The target is an L-carnitine dehydrogenase from Alphaproteobacteria, or possibly one domain of it. Its binding site spans helices, strands and loops, and the starting design is a 63-residue minibinder.

Target: MSDAAPFLSSYHAVEEGWIDFNGHMNMGYYTVLFDRCADEAFAEMGFGPDYVATRNLTTFSAEFHIRYLREVKLGDRVRSTFYLLDHDEKRFHSFQELYHEDGWLAATGEGLTLHVDLGGPRVTPMPEDVRNRVEAMAQAHAALPRPDGVGRKIGIRRKG

Starting design: DNDGDYQFVPFKLIDDDDDEITIPLPVPKKPKPNSYAFKLEEGKLYLVFYDENGKEIKVIELS

Structure prediction before any mutation:
């Protein structure tokens, strides 16, 4: 079945340990939220604990670029979209939009993930079964407009 | 309760061009039950699987 929408995670709560002494969300813990949400998308493609345990293969994040748009607070529930923007036999390029339960966009994340043989350790091609599921998600997402922020470079915008 | 607290540990692997690259591995201070997580112990990295009671049920040394 073709899916005309990005993957959408379940809700995850902002946890007490993530809040600094000023009552603000520590910027590093957005990575945890994005990671937990992305795990659900990777599980849809066949990755996760059983995959690691049985095949000695896993996925590791190599790069992640976060834009902080609106602060979330203790007890807030968030979820993210997940767009598989590009892939090859060994790597995944993704974009996530972290939404607050009230519908506003809190942050975005753009990532590069590697498929790794833990026995090397080294980057390695995916087996056929998970590769077919990755290709299915990529095809479902190919028709989607790219969300605002994809490919954004860090920099100072100057008026001429 | 700091279930989301992590330290990041450099991990070396061989990329597609046979070059060595370093990626950050998140090592949680308090790993979750029914999960797998990286563990740093005596200077060595491990990938550890935890059962529903938080007991280690499988350990892979990553060297």
């Amino acid at each position: 079945m073709s899916d005309a929408a990005p993957f959408l995670s379940s809700y995850h709560a902002v946890e007490e340990g993530w809040i600094d002494f000023n009552g603000h969300m520590n910027m590093g813990y957005y990575t945890v939220l994005f990671d937990r949400c992305a795990d659900e998308a990777f599980a849809e493609m066949g990755f996760g604990p059983d995959y690691v345990a049985t095949r000695n293969l896993t996925t590791f994040s190599a790069e992640f670029h976060i834009r902080y748009l609106r602060e979330v607070k203790l007890g807030d529930r968030v979820r993210s979209t997940f767009y598989l923007l590009d892939h090859d036999e060994k790597r995944f390029h993704s974009f996530q939009e972290l939404y607050h339960e009230d519908g506003w966009l809190a942050a975005t994340g753009e990532g590069l993930t590697l498929h790794v043989d833990l026995g090397g350790p080294r980057v390695t091609p995916m087996p056929e079964d998970v590769r077919n599921r990755v290709e299915a998600m990529a095809q479902a997402h190919a028709a989607l407009p790219r969300p605002d922020g994809v490919g954004r470079k860090i920099g100072i915008r100057r008026k001429g | 309760d700091n279930d989301g607290d992590y330290q990041f540990v450099p991990f070396k692997l061989i990329d597609d061009d046979d070059d060595e690259i370093t990626i950050p591995l998140p090592v949680p201070k308090k790993p979750k039950p029914n999960s797998y997580a990286f563990k740093l112990e005596e200077g060595k990295l491990y990938l550890v699987f935890y059962d529903e009671n938080g007991k280690e049920i499988k350990v892979i040394e990553l060297s």

All structures and binding outcomes here come from computation, not measurement. Each candidate is made from the incumbent, the best design so far, and compared with it. Substitutions are always in the binder, and target residues are identified as such.

## Candidate 1

Glutamate replaces Leu13, which packs against target Val116 and Pro121, and phenylalanine replaces Leu62, which contacts target Leu118. With these in place, the target is predicted to be engaged worse than by the incumbent. No reliable bound arrangement emerges. A charge on a nonpolar patch is a plausible cause, though Phe62 may contribute.

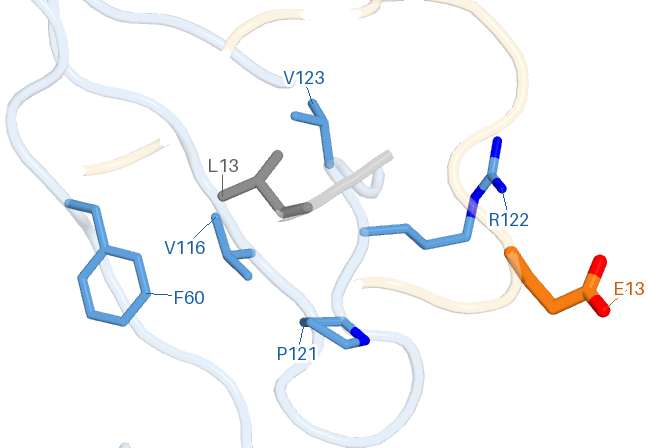
Glutamate in place of Leu13, overlaid on the earlier design's pose near target Val116 and Pro121, with the old side chain gray, the new one orange and target residues blue. Here and below, any dashes link polar atoms that lie close in one sampled model; the text counts only contacts that most of the models share.

## Candidate 2

Aspartate replaces Gly4, which grazes target Glu15, Trp18, Tyr29 and Val32, and isoleucine replaces Tyr36, which rests on target Pro49. Predicted affinity is about the same, and the incumbent stays. Ile36 additionally reaches target Val52, while Asp4 sits near the like charge of target Glu15, so gain and penalty may cancel.

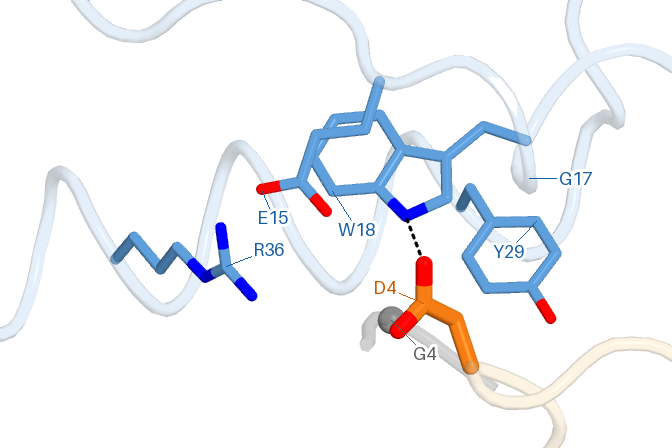
Aspartate in place of Gly4, with target Glu15, Trp18 and Tyr29.

## Candidate 3

Valine replaces Tyr6, which lies against target Val32, and phenylalanine replaces Lys58, which hydrogen-bonds to the backbone of target Ala53. The modelled binder holds the target about as tightly, and neither substitution is kept. Val6 only brushes target Tyr29 and Val32, while Phe58 packs on target Ala53, perhaps making up for the lost contacts.

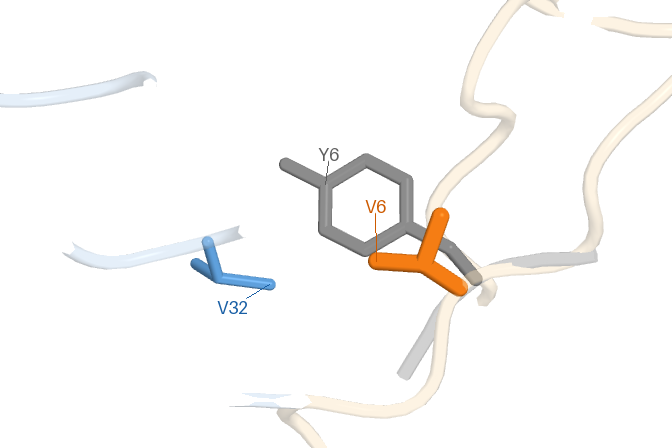
Valine in place of Tyr6, with target Val32.

## Candidate 4

Glutamate replaces Asp18, which forms a salt bridge with target Arg122, and leucine replaces Phe38, which contacts target Phe60. Computed affinity stays roughly level, and the incumbent remains. Neither new residue keeps a steady contact, suggesting that the original interactions contribute little in this design.

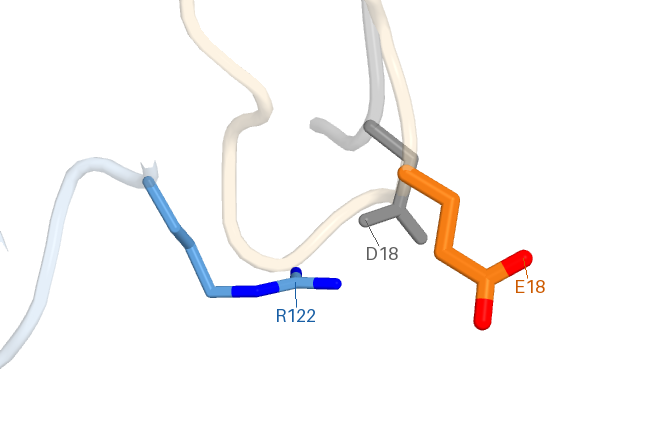
Glutamate in place of Asp18, with target Arg122.

## Candidate 5

Serine replaces Asp5, which hydrogen-bonds to target Tyr29, and methionine replaces Tyr36, which rests on target Pro49. The model suggests far higher affinity than before, and this candidate becomes the incumbent.

Ser5 hardly meets target Tyr29, while Met36 covers both target Pro49 and Val52. Flexible methionine may fit this nonpolar helix surface well, and removing an acid from the binder's acidic tip may help. Ile36 reached the same residues without a net gain, so that reach alone does not explain the result.

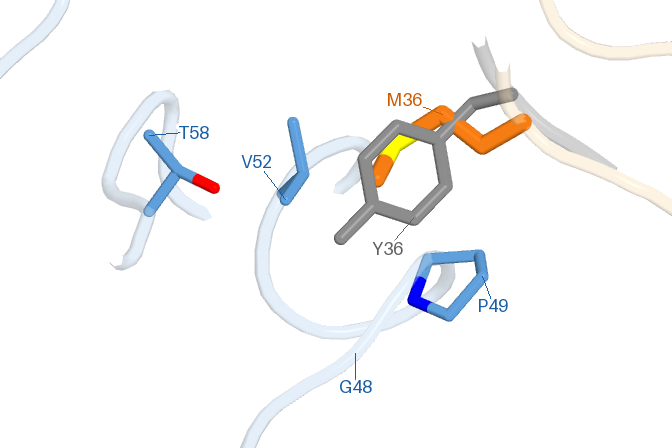
Methionine in place of Tyr36, with target Pro49 and Val52.

## Candidate 6

Tryptophan replaces Met36, which covers target Pro49 and Val52, and isoleucine replaces Lys58, now resting against target Ala53. The target is predicted to be engaged less well, so both are dropped. Trp36 keeps only target Pro49, Ile58 has no steady partner, and binder Phe49 loses target Pro49, Val52 and Ala53. The bulky indole may push the binder off this helix.

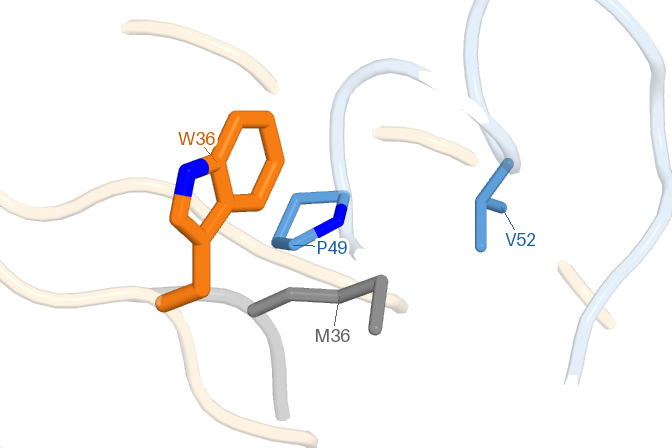
Tryptophan in place of Met36, with target Pro49 and Val52.

## Candidate 7

Tyrosine replaces Ser5, which grazes target Tyr29, and glycine replaces Lys58, which contacts target Ala53. The variant's predicted affinity is lower, and the incumbent stands. Tyr5 gains no real packing and Gly58 loses its contact, as do binder Gly4 with target Trp18 and binder Leu62 with target Leu118. Glycine may loosen the last strand.

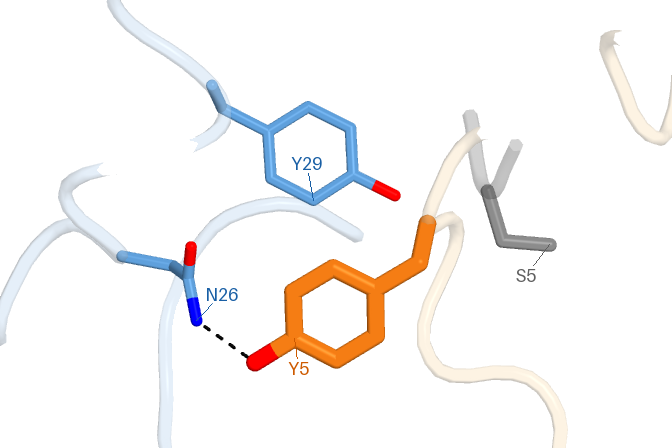
Tyrosine in place of Ser5, with target Asn26 and Tyr29.

## Candidate 8

Isoleucine replaces Leu13, now touching target Pro121, and valine replaces Ile23, which packs against target Phe60 and Ala62. The pair is expected to leave the binder binding more tightly, and both are carried forward.

Ile13 contacts target Phe60, Val116 and Pro121, Val23 keeps its predecessor's partners, and binder Asp15 and Asp16 gain salt bridges with target Arg91. These β-branched residues suit strands and together may seat the sheet more snugly.

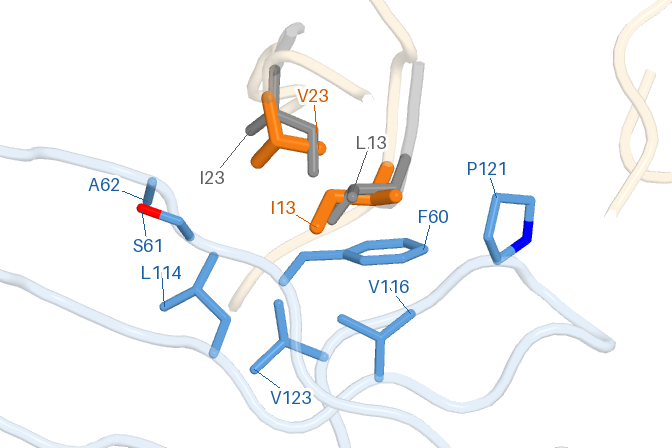
Isoleucine in place of Leu13 and valine in place of Ile23, with target Phe60, Ala62, Val116 and Pro121.

## Candidate 9

Phenylalanine replaces Ile13, which contacts target Phe60, Val116 and Pro121. Threonine replaces Ile14, which packs on target Arg122 and pairs backbone to backbone with target Pro121 and Val123. Predicted affinity falls, and neither is kept. Thr14 preserves those interactions and Phe13 adds target Leu114 and Val123, but binder Asp15 loses its salt bridge with target Arg91. The larger ring may displace the strand.

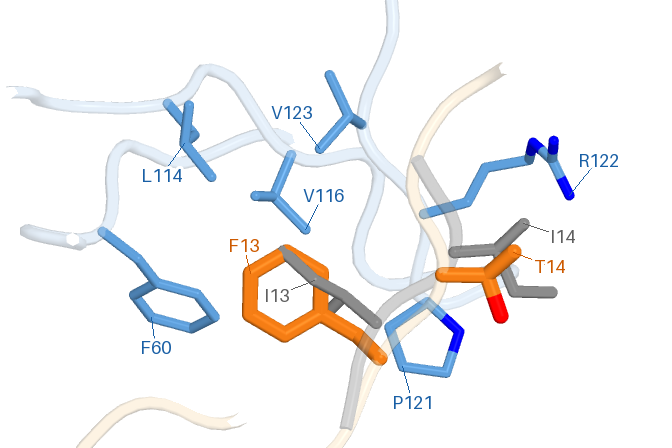
Phenylalanine in place of Ile13 and threonine in place of Ile14, with target Phe60, Leu114, Arg122 and Val123.

## Candidate 10

Glutamate replaces both Ser5, which brushes target Tyr29, and Tyr6, which now packs on target Tyr29 and Val32 and makes a backbone hydrogen bond to the former. The model suggests lower affinity, so the incumbent stays. Glu5 packs against target Tyr29, but Glu6 retains only target Val32, and binder Lys32 loses a salt bridge with target Glu15. Acids probably cover this largely nonpolar surface poorly.

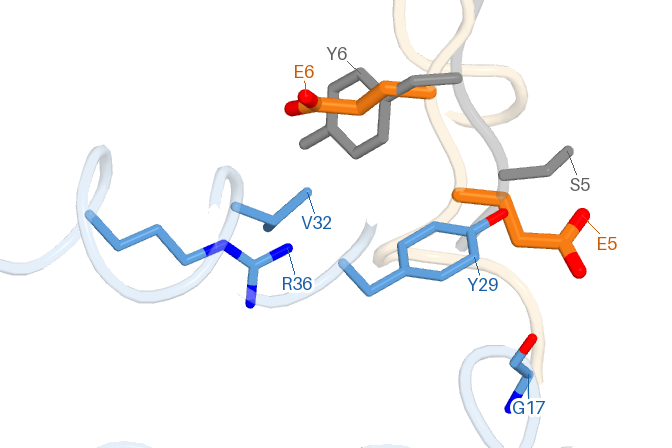
Glutamate in place of Ser5 and Tyr6, with target Tyr29 and Val32.

## Candidate 11

Phenylalanine again replaces Ile13, on target Phe60, Val116 and Pro121, while valine replaces Ile14, which runs along target Pro121 to Val123. Modelled engagement is worse, and both are discarded. Val14 keeps the backbone pairing and Phe13 again spreads further, but binder Asp15 and Asp16 both lose target Arg91. The recurrence points toward Phe13, although shrinking residue 14 could also cost affinity.

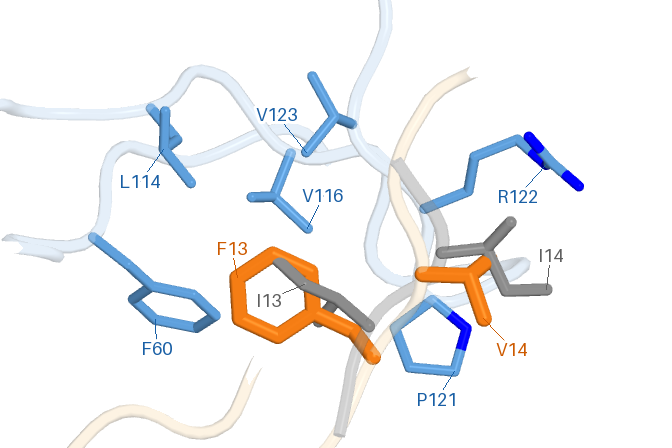
Phenylalanine in place of Ile13 and valine in place of Ile14, with target Phe60, Leu114, Arg122 and Val123.

## Candidate 12

Histidine replaces Asp18, the salt-bridge partner of target Arg122, and asparagine replaces Ile60, which lightly touches target Val52 and Asn56. Affinity is predicted to be lower, and the incumbent holds. Neither new residue contacts the target steadily. Since candidate 4 lost the same bridge without evident cost, the loss of negative charge or asparagine's poor fit to a strand may matter more.

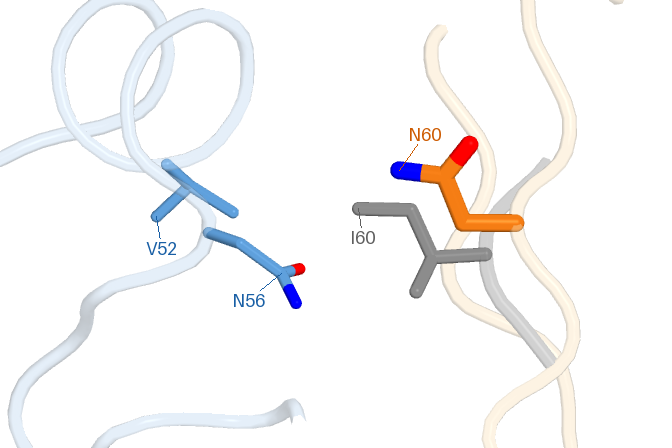
Asparagine in place of Ile60, with target Val52 and Asn56.

## Candidate 13

Alanine replaces Phe11 and glutamate replaces Ile13, both of which pack on target Phe60 and Pro121, with Ile13 also meeting target Val116. The binder is expected to bind far less tightly, and the pair is rejected. The model finds no dependable complex. Removing a ring and adding a charge probably dismantles the nonpolar center of the interface.

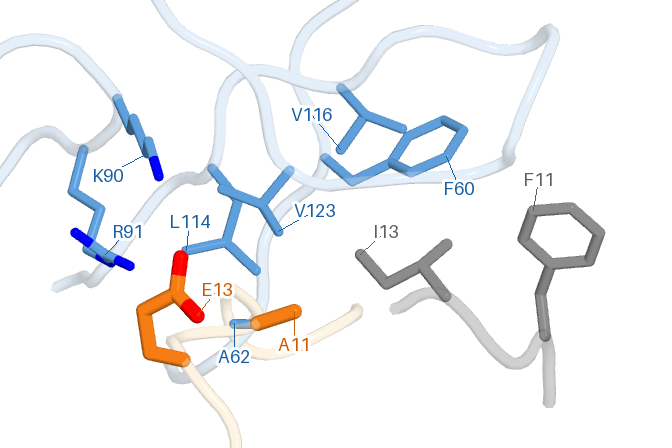
Alanine in place of Phe11 and glutamate in place of Ile13, overlaid on the earlier design's pose near target Phe60, Leu114 and Val116.

## Candidate 14

Leucine replaces both Tyr6, which lies on target Tyr29 and Val32, and Phe49, which spans target Pro49, Val52 and Ala53. Computed affinity falls, leaving the incumbent unchanged. Leu6 keeps its partners, but Leu49 misses target Val52, and target Leu118 trades binder Leu62 for binder Ile60. The smaller side chains may cover the helices less fully.

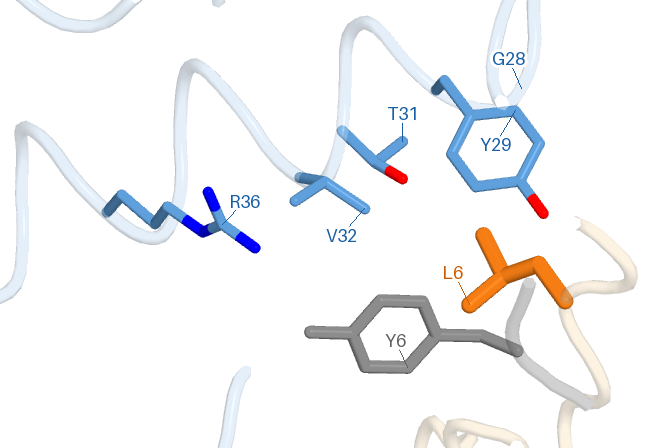
Leucine in place of Tyr6, with target Tyr29, Val32 and Arg36.

## Candidate 15

Lysine replaces Asp19, which has no steady target contact, and arginine replaces Lys32, which pairs with target Glu15 near the like-charged target Arg36. The model suggests higher affinity, and this candidate becomes the incumbent.

Lys19 has no steady partner either, while Arg32 gives up the salt bridge and packs against target Arg36. Arginines can stack despite their charge, and the binder is now less acidic, but the contacts do not clearly explain the gain.

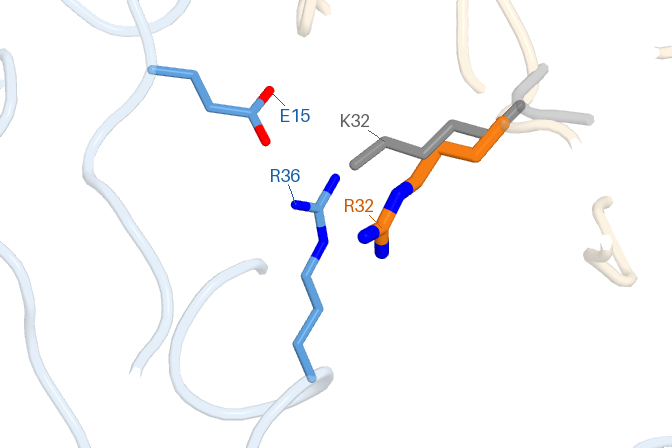
Arginine in place of Lys32, with target Glu15 and Arg36.

## Candidate 16

Isoleucine replaces Met36, which covers target Pro49 and Val52, and proline replaces Leu47, which grazes target Val52 and Leu118. Predicted engagement is far worse, and neither is retained. No credible binding arrangement appears. Ile36 was tolerated in candidate 2, so the likelier cause is proline, which lacks the backbone hydrogen that strand pairing needs.

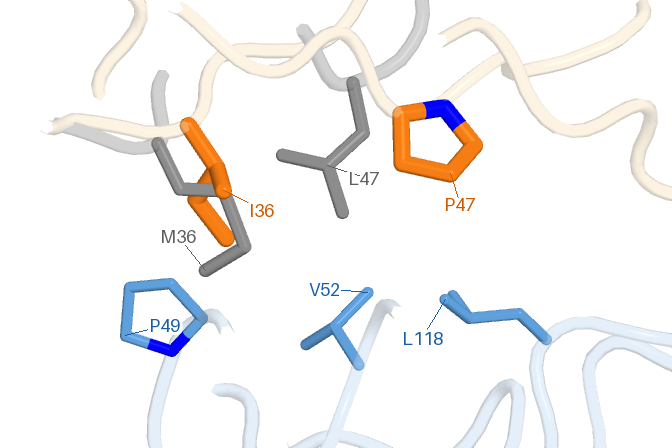
Isoleucine in place of Met36 and proline in place of Leu47, with target Pro49, Val52 and Leu118.

## Candidate 17

Phenylalanine replaces Leu47, at the edge of target Val52 and Leu118, and methionine replaces Leu62, which rests on target Leu118. The variant's predicted affinity is far lower, and the incumbent stays. Phe47 packs on target Val52, Thr58 and Leu118, and Met62 adds target Phe60, while binder Tyr6 loses a hydrogen bond to target Arg36. Crowding is possible, but these contacts do not account for so large a drop.

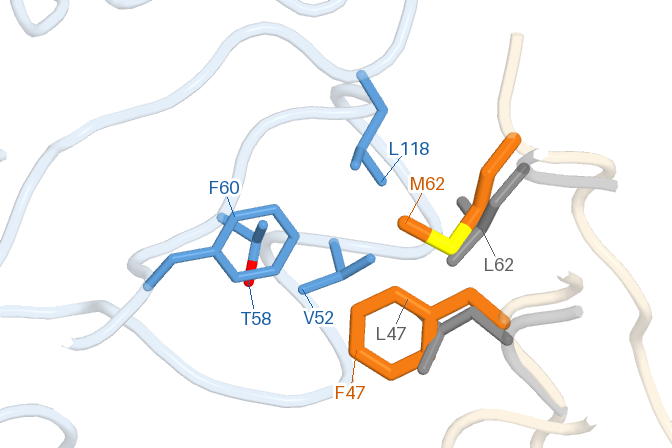
Phenylalanine in place of Leu47 and methionine in place of Leu62, with target Val52, Thr58, Phe60 and Leu118.

## Candidate 18

Tyrosine replaces Ile13, on target Phe60, Val116 and Pro121, and methionine replaces Phe38, also on target Phe60. The modelled binder binds far less tightly, and both are dropped. No trustworthy complex forms. Since candidate 4 tolerated leucine at position 38, the bulk and hydroxyl of Tyr13 are the more probable cause.

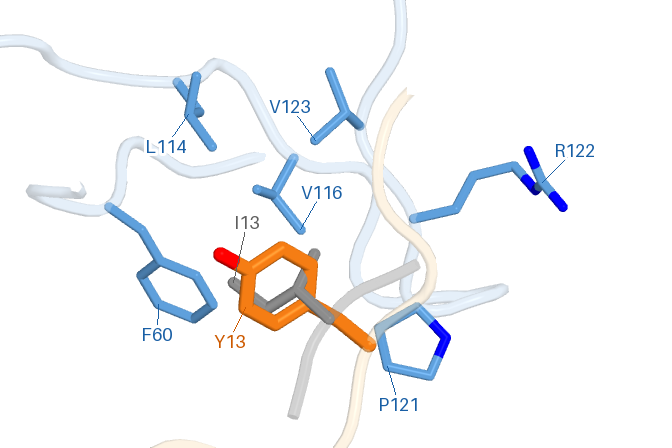
Tyrosine in place of Ile13, with target Phe60, Val116 and Pro121.

## The final design and the target's preferences

Candidate 15 is the best overall, with a confidently modelled interface and far higher predicted affinity than the starting design. It carries Ser5, Ile13, Lys19, Val23, Arg32 and Met36.

Final design: DNDGSYQFVPFKIIDDDDKEITVPLPVPKKPRPNSMAFKLEEGKLYLVFYDENGKEIKVIELS

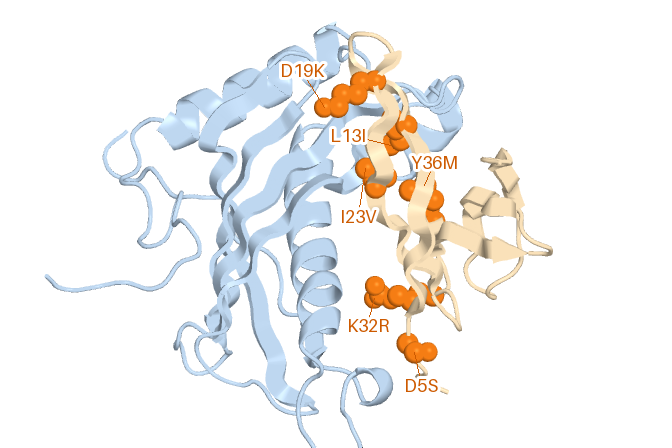
The final complex, with the target pale blue, the binder pale orange and side chains that differ from the start as orange spheres.

The predictions favor a nonpolar face around target Phe60, formed by binder Phe11, Ile13, Val23, Leu25 and the more replaceable Phe38. Position 13 fares best with a medium aliphatic side chain, as every candidate with glutamate or an aromatic there loses predicted affinity. Beside it, binder Ile14 pairs its backbone with target Pro121 and Val123, and binder Asp15 and Asp16 supply acids for the basic patch of target Lys90 and Arg91.

On the helices, the predictions favor flexible, nonpolar binder Met36 and aromatic binder Phe49 over target Pro49 and Val52, and binder Tyr6 against target Tyr29 and Val32. The preferred design also has a small neutral residue at position 5, arginine at 32, and Leu62 against target Leu118. The predictions argue against acids on nonpolar patches, proline within a strand, and larger rings at positions 13, 36 and 47, even where those rings touch more of the target. Because every substitution was tried in a pair, these preferences remain inferences.